The starting design is a nanobody (VHH) that sits against a helix and a neighbouring strand of its target, an HTH marR-type domain-containing protein from Pseudomonadota. All structures and outcomes here are computed, and none has been checked by experiment.

Target: MPDRARDKRTETASEGGAERLNELIGFHLRQASIFDLQGALSALAPTELRTVPVSVLMCIVEHPGLSAADTCRRLRIKRANIVPILSDLEKRGLIYRETDPGDQRIQHLFPTPEGAQTARTAFAALVAHEDRLLARLDPSERAMLRTLLTKIWQQS

Starting design: EVQLVESGGGLVQPGGSLTLSCAASGSTFSSLQMAWYRQAPGKKRELVAGISRSGITFYMDSVKGRFTISRDNAKNSVYLQMNSLRAEDTAVYYCAAVKISSDGTGKTYWGQGTLVTVSS

Computed backbone of the complex, before any changes:
Amino acid sequence: MPDRARDKRTETASEGGAERLNELIGFHLRQASIFDLQGALSALAPTELRTVPVSVLMCIVEHPGLSAADTCRRLRIKRANIVPILSDLEKRGLIYRETDPGDQRIQHLFPTPEGAQTARTAFAALVAHEDRLLARLDPSERAMLRTLLTKIWQQS
Amino acid sequence: EVQLVESGGGLVQPGGSLTLSCAASGSTFSSLQMAWYRQAPGKKRELVAGISRSGITFYMDSVKGRFTISRDNAKNSVYLQMNSLRAEDTAVYYCAAVKISSDGTGKTYWGQGTLVTVSS
């Protein structure tokens, strides 16, 4: 940007901070994501788990018997990132592994009753957080928001 | 190594009740984690209820308040009391026992399954 163009905008730019950023939907997505993450971490504090480990645990509870690779595909998580999460969940007694009876190289992931209870508690806390986060939106606005966000991130 | 024999399945009307029983043998029962799974036609097998060695229980949302899992270590048995049955509860119910090794790996032993049909 030429310095001359920036000088012309200096006075108006001070009114809303980054006025031109407000024109970008991506800026608002980022700001909303910050609020969501902060609230989700606060809501999950009693479980002592962060959001991605909770997602992994919930996936295992919903689909007992998945491998680590299957879990990564379902949650769109890098394989290198899931290994320490699974190890921590196992050390906490929330999941266990079972070797495939026909192929000892394959291990299947299962929840313990403690893990299933923790997943339920975590999900309920996240739902309550989301209700607070979206309190200014009516049900039709929430449904539309979900639809629009899904179109953005589920593109092939 | 662990053998499980389920019983108590059958045909029941909506709103009715059934008690499923599972007798375990071949290992120390008090050291086993026990669970009930079910599988309806065309659906994946799903965890219905579980009970840990120390008695911590879990229930899937759709059965909470209607189903109760319990264990009797003296009789080497686990039970699933099913009340207020609905058509969507129709499935083959499987008893599962989990033996967890000291390294944290588990081995699940399955019963043969018992059919529960909820129909008028």
């Amino acid at each position: 940007m030429p310095d001359r163009a920036r000088d012309k905008r200096t006075e108006t730019a001070s009114e809303g901070g980054a006025e031109r950023l407000n024109e970008l939907i991506g800026f608002h997505l980022r700001q909303a994501s910050i609020f969501d993450l902060q609230g989700a971490l606060s809501a999950l504090a009693p479980t002592e788990l962060r959001t991605v480990p909770v997602s992994v645990l919930m996936c295992i509870v919903e689909h007992p018997g998945l491998s680590a690779a299957d879990t990564c595909r379902r949650l769109r998580i890098k394989r290198a990132n899931i290994v320490p999460i699974l190890s921590d969940l196992e050390k906490r007694g929330l999941i266990y592994r079972e070797t495939d009876p026909g192929d000892q190289r394959i291990q299947h992931l299962f929840p313990t009753p403690e893990g299933a209870q923790t997943a339920r508690t975590a999900f309920a806390a996240l739902v309550a957080h989301e209700d607070r986060l979206l309190a200014r939106l009516d049900p039709s606005e929430r449904a539309m928001l979900r639809t629009l966000l899904t179109k953005i991130w589920q593109q092939s | 190594e662990v053998q499980l024999v389920e019983s108590g399945g059958g045909l029941v009307q909506p709103g009715g009740s059934l008690t499923l029983s599972c007798a375990a043998s071949g290992s120390t029962f008090s050291s086993l984690q026990m669970a009930w799974y079910r599988q309806a036609p065309g659906k994946k097998r799903e965890l219905v209820a579980g009970i840990s060695r120390s008695g911590i229980t879990f229930y899937m949302d759709s059965v909470k308040g209607r189903f109760t899992i319990s264990r009797d270590n003296a009789k080497n048995s686990v039970y699933l009391q099913m009340n207020s049955l609905r058509a969507e509860d129709t499935a083959v119910y499987y008893c599962a026992a989990v033996k967890i090794s000291s390294d944290g790996t588990g081995k699940t032993y399955w019963g043969q399954g018992t059919l529960v049909t909820v129909s008028s």

Residues are numbered sequentially along each chain, not by an antibody scheme. The binder's CDR2 covers the target helix: Ser52 rests on Pro113 and hydrogen bonds to Glu114, Ile56 lies against Glu114, and Phe58 against Ala116. The binder's Tyr59 backbone and Asp61 side chain engage target Arg120. CDR3 follows the target strand, with Val98 and Ile100 on Tyr96, Gly106 pairing backbones with Arg97, and Thr108 hydrogen bonding to Tyr96 and Glu98. Binder Gln33 meets target Thr112 and Pro113. Each trial makes replacements in the template, the best binder so far.

Trial 1 changes glycine 50 to alanine, which is predicted to be helpful. Glycine only grazes target Pro113, whereas alanine packs against it, probably filling a small gap with its methyl group. Binder Phe58 also gains contact with target Arg120. Ala50 enters the template.

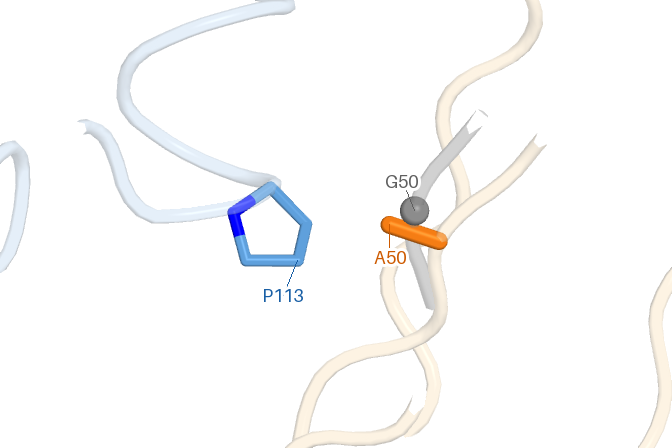
Glycine 50 to alanine beside target Pro113, with the old side chain gray, the new one orange and target residues blue. Here and below, any dashes link polar atoms that lie close in one sampled model; some don't hold up in repeat predictions, and the text doesn't count them.

Trial 2 takes glycine 106 to tryptophan and threonine 108 to lysine, and computed binding goes down sharply. The original residues hydrogen bond to target Arg97 and Glu98. The variant cannot be placed reliably, but the added bulk may keep CDR3 from lying along the strand.

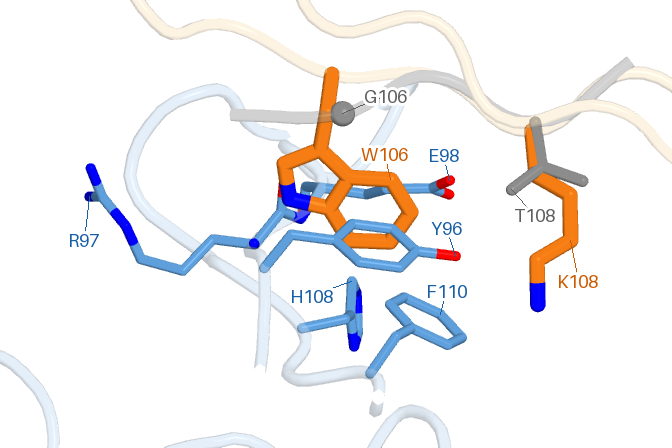
Glycine 106 to tryptophan and threonine 108 to lysine, overlaid on the template's pose near target Tyr96, Arg97 and Glu98.

With threonine 105 to glutamate and lysine 107 to arginine, trial 3 comes out far behind in the prediction. Binder Thr105 only brushes target Glu90 and Arg97, and Lys107 hardly reaches target Glu98. These light contacts do not explain the loss, and the variant has no dependable pose.

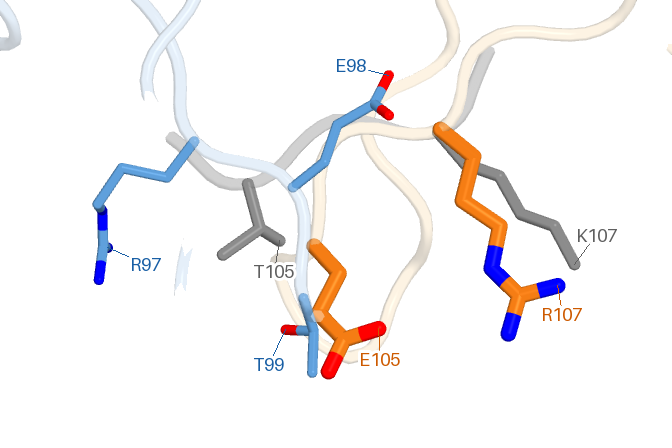
Threonine 105 to glutamate and lysine 107 to arginine, overlaid on the template's pose near target Arg97, Glu98 and Thr99.

Serine 54 to isoleucine, in trial 4, is computed to be strongly unfavorable. The serine sits at the fringe of target Glu114, and the variant's placement is uncertain. A branched hydrocarbon may be a poor neighbour for that carboxylate.

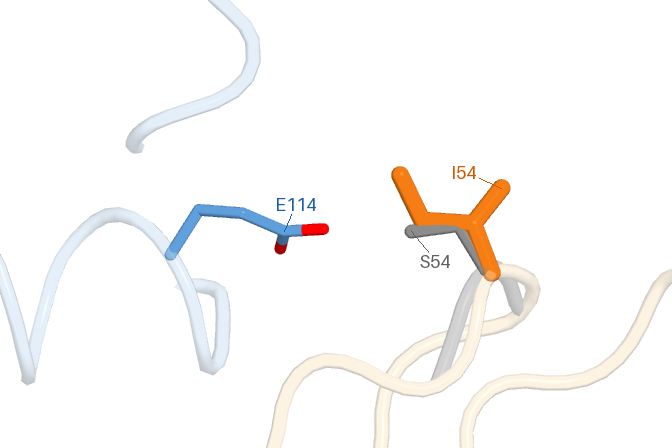
Serine 54 to isoleucine, overlaid on the template's pose beside target Glu114.

Trial 5 combines isoleucine 56 to histidine with threonine 105 to tyrosine, and computed binding goes down. In the template, Ile56 leans on target Glu114, while Thr105 is peripheral. No clear pose emerges, and either new ring could be responsible.

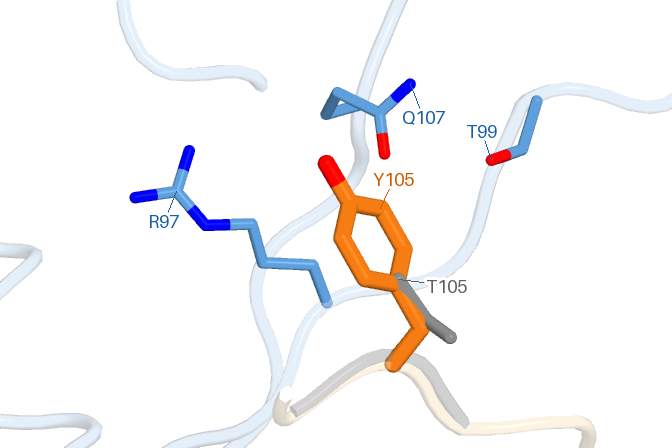
Threonine 105 to tyrosine near target Arg97, Thr99 and Gln107.

In trial 6, threonine 105 to tryptophan and glycine 106 to tyrosine are predicted to be very harmful. Adjacent aromatics might disrupt the backbone pairing of binder Gly106 with target Arg97, though the modelled complex is too uncertain to show this.

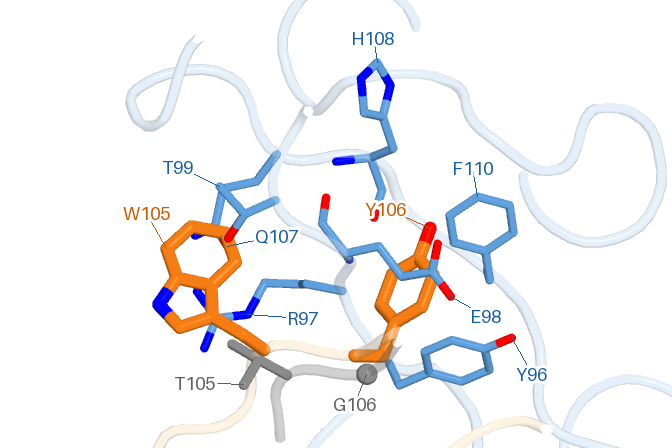
Threonine 105 to tryptophan and glycine 106 to tyrosine, overlaid on the template's pose along target Tyr96 to Thr99.

Trial 7, phenylalanine 58 to tyrosine with glycine 106 to alanine, comes out well behind in the prediction. Binder Phe58 nestles among target Pro113, Ala116, Gln117 and Arg120, and the variant finds no convincing fit. A hydroxyl may be unwelcome there, or the new methyl may disturb the pairing with target Arg97.

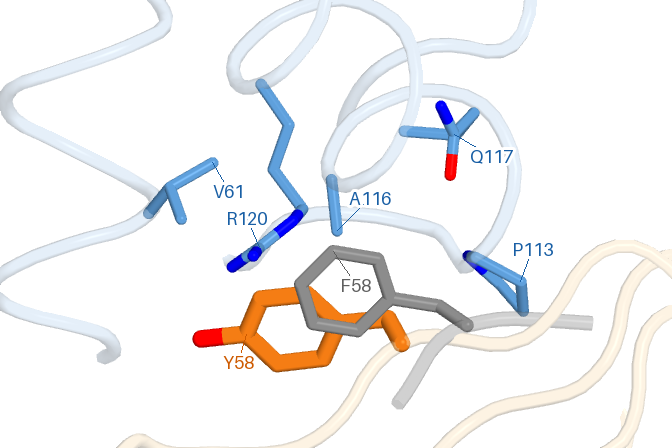
Phenylalanine 58 to tyrosine among target Val61, Pro113, Ala116, Gln117 and Arg120.

Trial 8 changes alanine 50 to glycine and phenylalanine 58 to asparagine, and computed binding drops steeply. Both replacements remove nonpolar surface that lay against target Pro113, and no reliable pose remains. Reverting position 50 only undoes the first trial's smaller gain, so the polar asparagine probably adds a cost of its own.

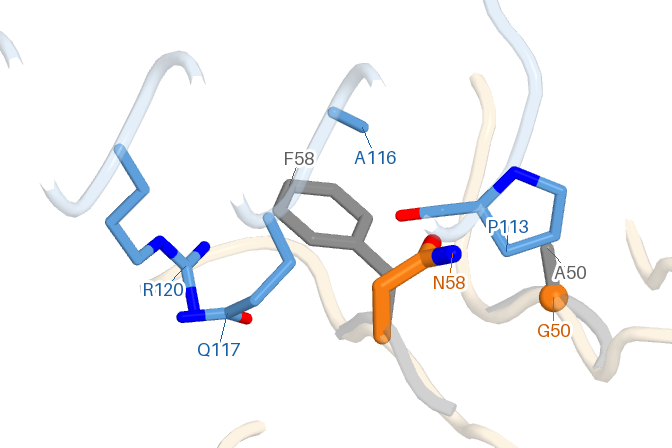
Alanine 50 to glycine and phenylalanine 58 to asparagine, overlaid on the template's pose near target Pro113, Ala116, Gln117 and Arg120.

Serine 52 to aspartate and glycine 106 to isoleucine make up trial 9, which is computed to be highly unfavorable. The variant's position is unresolved. Aspartate would face target Glu114 with a like charge where serine offered a hydrogen bond, and isoleucine could crowd the target strand at Arg97.

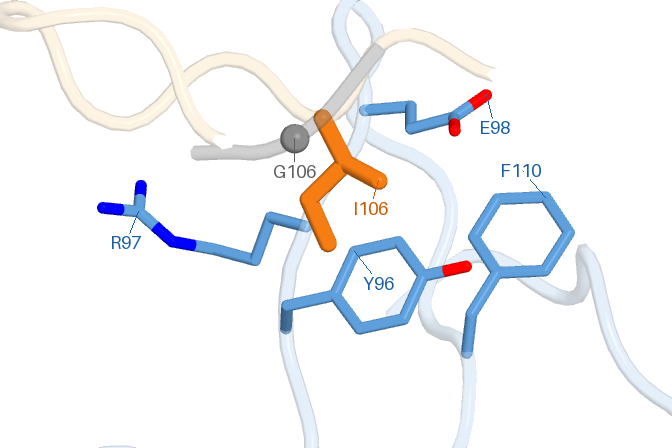
Glycine 106 to isoleucine, overlaid on the template's pose near target Tyr96, Arg97, Glu98 and Phe110.

Trial 10 changes serine 52 to threonine, a replacement predicted to be very harmful. Threonine keeps a hydroxyl like the one that bonds to target Glu114, yet the binder no longer docks convincingly. This suggests there is no room for another methyl beside target Pro113.

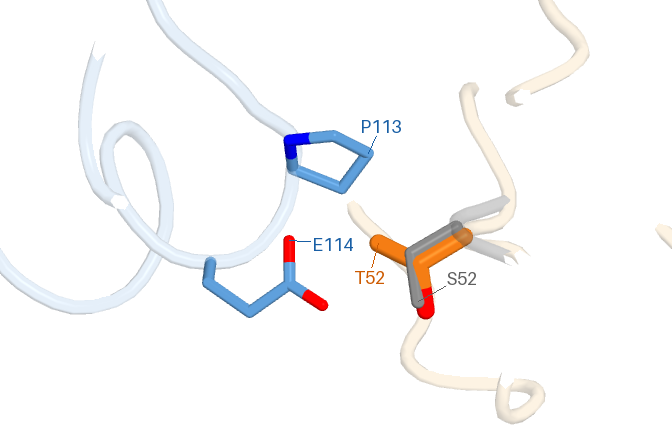
Serine 52 to threonine, overlaid on the template's pose beside target Pro113 and Glu114.

After glutamine 33 to methionine and serine 52 to histidine in trial 11, computed binding falls a long way. Both original residues rest on target Pro113, and the variant has no trustworthy pose. Crowding at position 52 is again plausible, though methionine may contribute.

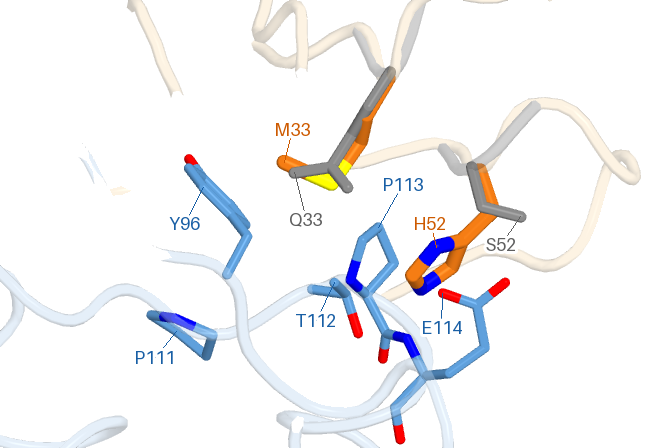
Glutamine 33 to methionine and serine 52 to histidine, overlaid on the template's pose near target Thr112, Pro113 and Glu114.

Trial 12 pairs alanine 50 to glycine with glycine 106 to alanine and comes out far behind in the prediction. The variant, which cannot be placed with confidence, is simply the starting design with Ala106. Its loss exceeds what the reversion should cost, suggesting that even a methyl hinders the backbone pairing with target Arg97.

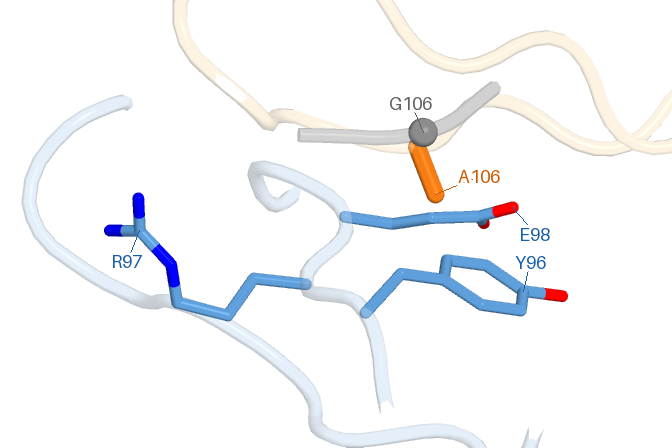
Glycine 106 to alanine, overlaid on the template's pose near target Tyr96, Arg97 and Glu98.

Trial 13 takes serine 52 to glycine and threonine 105 to lysine, and computed binding goes up sharply. Gly52 only skims target Pro113 and Glu114, but binder Ser54 now settles against Glu114 with side-chain and backbone hydrogen bonds. Lys105 lies along target Arg97, presumably through its hydrocarbon stem, since both are positive. Binder Ala50 loses its packing on target Pro113, and binder Tyr59 and Asp61 release target Arg120. Removing the serine side chain may let CDR2 reseat, but neither replacement can be credited separately. Both enter the template.

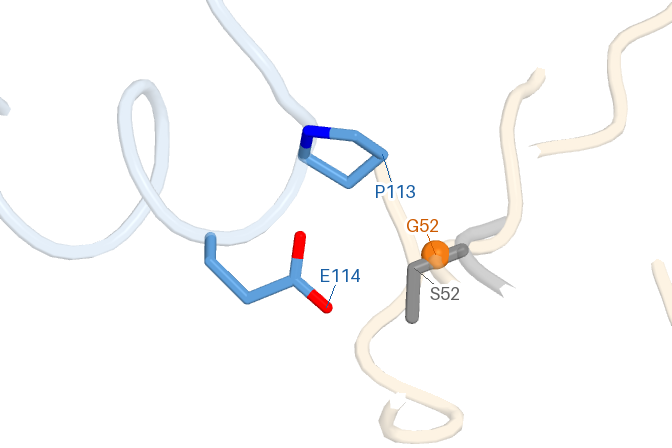
Serine 52 to glycine beside target Pro113 and Glu114.

Isoleucine 56 to arginine, in trial 14, is computed to be strongly unfavorable. The isoleucine by now covers target Pro113, Glu114 and Gln117. Arginine could in principle pair with the glutamate, but it yields no credible pose, so compact nonpolar packing seems to matter more here.

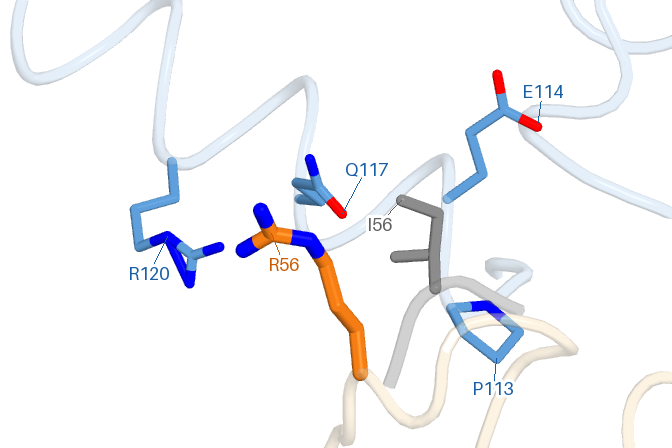
Isoleucine 56 to arginine near target Pro113, Glu114, Gln117 and Arg120.

Trial 15, isoleucine 51 to valine with phenylalanine 58 to methionine, comes out ahead in the prediction. Position 51 scarcely meets target Pro113 before or after. Phe58 lay on target Ala116 and Arg120, whereas Met58 reaches Pro111, Pro113 and Ala116. Binder Ser54 keeps only its side-chain hydrogen bond to target Glu114. Flexible methionine may follow the nonpolar patch better than a rigid ring, although valine's share is unknown. The template takes both replacements.

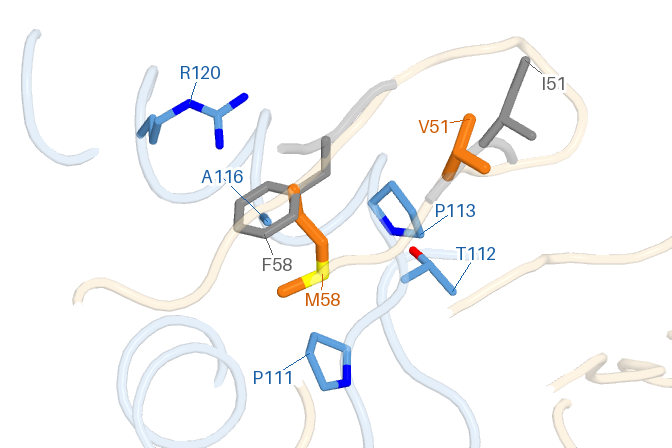
Isoleucine 51 to valine and phenylalanine 58 to methionine near target Pro111, Pro113, Ala116 and Arg120.

In trial 16, isoleucine 56 to valine and isoleucine 100 to valine are predicted to be harmful. Both valines keep the same target partners: Pro113, Glu114 and Gln117 for Val56, and Tyr96 for Val100. Binder Ser54 regains its fuller contact with target Glu114, while Met58 leaves target Pro111. The shorter side chains may fill their sites less completely.

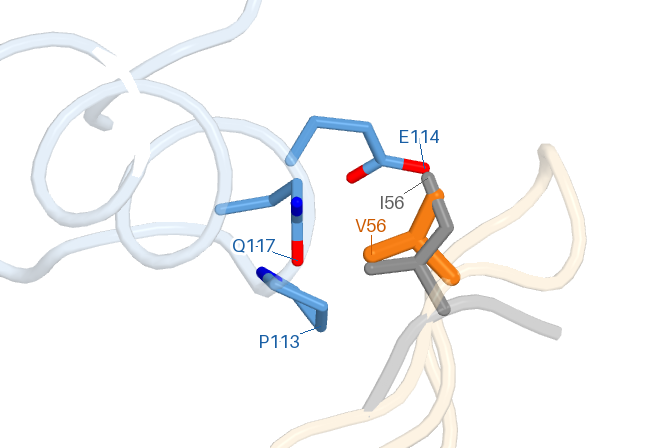
Isoleucine 56 to valine against target Pro113, Glu114 and Gln117.

Trial 17 changes glutamine 33 to histidine and isoleucine 100 to leucine, and computed binding goes down greatly. Position 33 trades target Pro113 for packing on Thr112 and a hydrogen bond to Glu114. Leu100 only brushes target Gly93 and Tyr96, losing isoleucine's packing on that ring. Binder Tyr37 and Ala50 gain contacts, but Ile56 leaves target Glu114, and binder Gly104 and Gly106 both lose backbone bonds to target Arg97. Loosening CDR3 from the strand plausibly outweighs the gains.

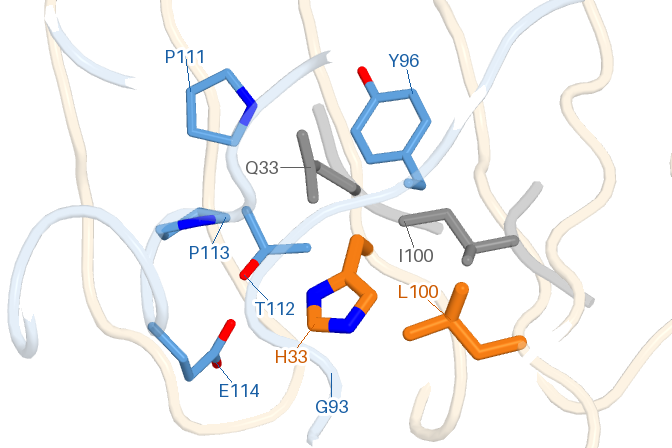
Glutamine 33 to histidine and isoleucine 100 to leucine near target Gly93, Tyr96, Thr112, Pro113 and Glu114.

The best design is the template from trial 15, carrying Ala50, Val51, Gly52, Met58 and Lys105. It comes out far ahead of the start in the prediction, with a confidently modelled interface.

Final design: EVQLVESGGGLVQPGGSLTLSCAASGSTFSSLQMAWYRQAPGKKRELVAAVGRSGITMYMDSVKGRFTISRDNAKNSVYLQMNSLRAEDTAVYYCAAVKISSDGKGKTYWGQGTLVTVSS

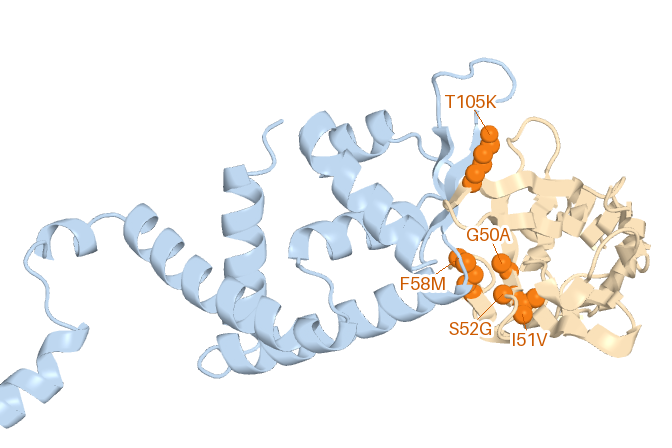
The whole final complex, with the target pale blue, the binder pale orange and side chains that differ from the start as orange spheres.

At the target helix, the predictions favor close nonpolar packing around Pro113, supplied by binder Ile56 and Met58 with Gln33 alongside. They also favor glycine at binder position 52 and a small hydrogen bond donor at 54 for target Glu114. Binder Leu47 and Met60 add packing on target Pro64.

At the target strand, they favor backbone pairing with Arg97 through binder Gly104 and Gly106, supported by a salt bridge from Asp103. Binder Thr108 supplies hydrogen bonds to target Glu98, and the branched, nonpolar Val98 and Ile100 cover target Tyr96.

The clearest things to avoid, each predicted to be harmful alone, are added bulk at binder position 52, a branched hydrophobe at 54 and arginine at 56. Paired replacements argue less directly against any side chain at 106, polar groups at 58, and shortening or reshaping Ile100.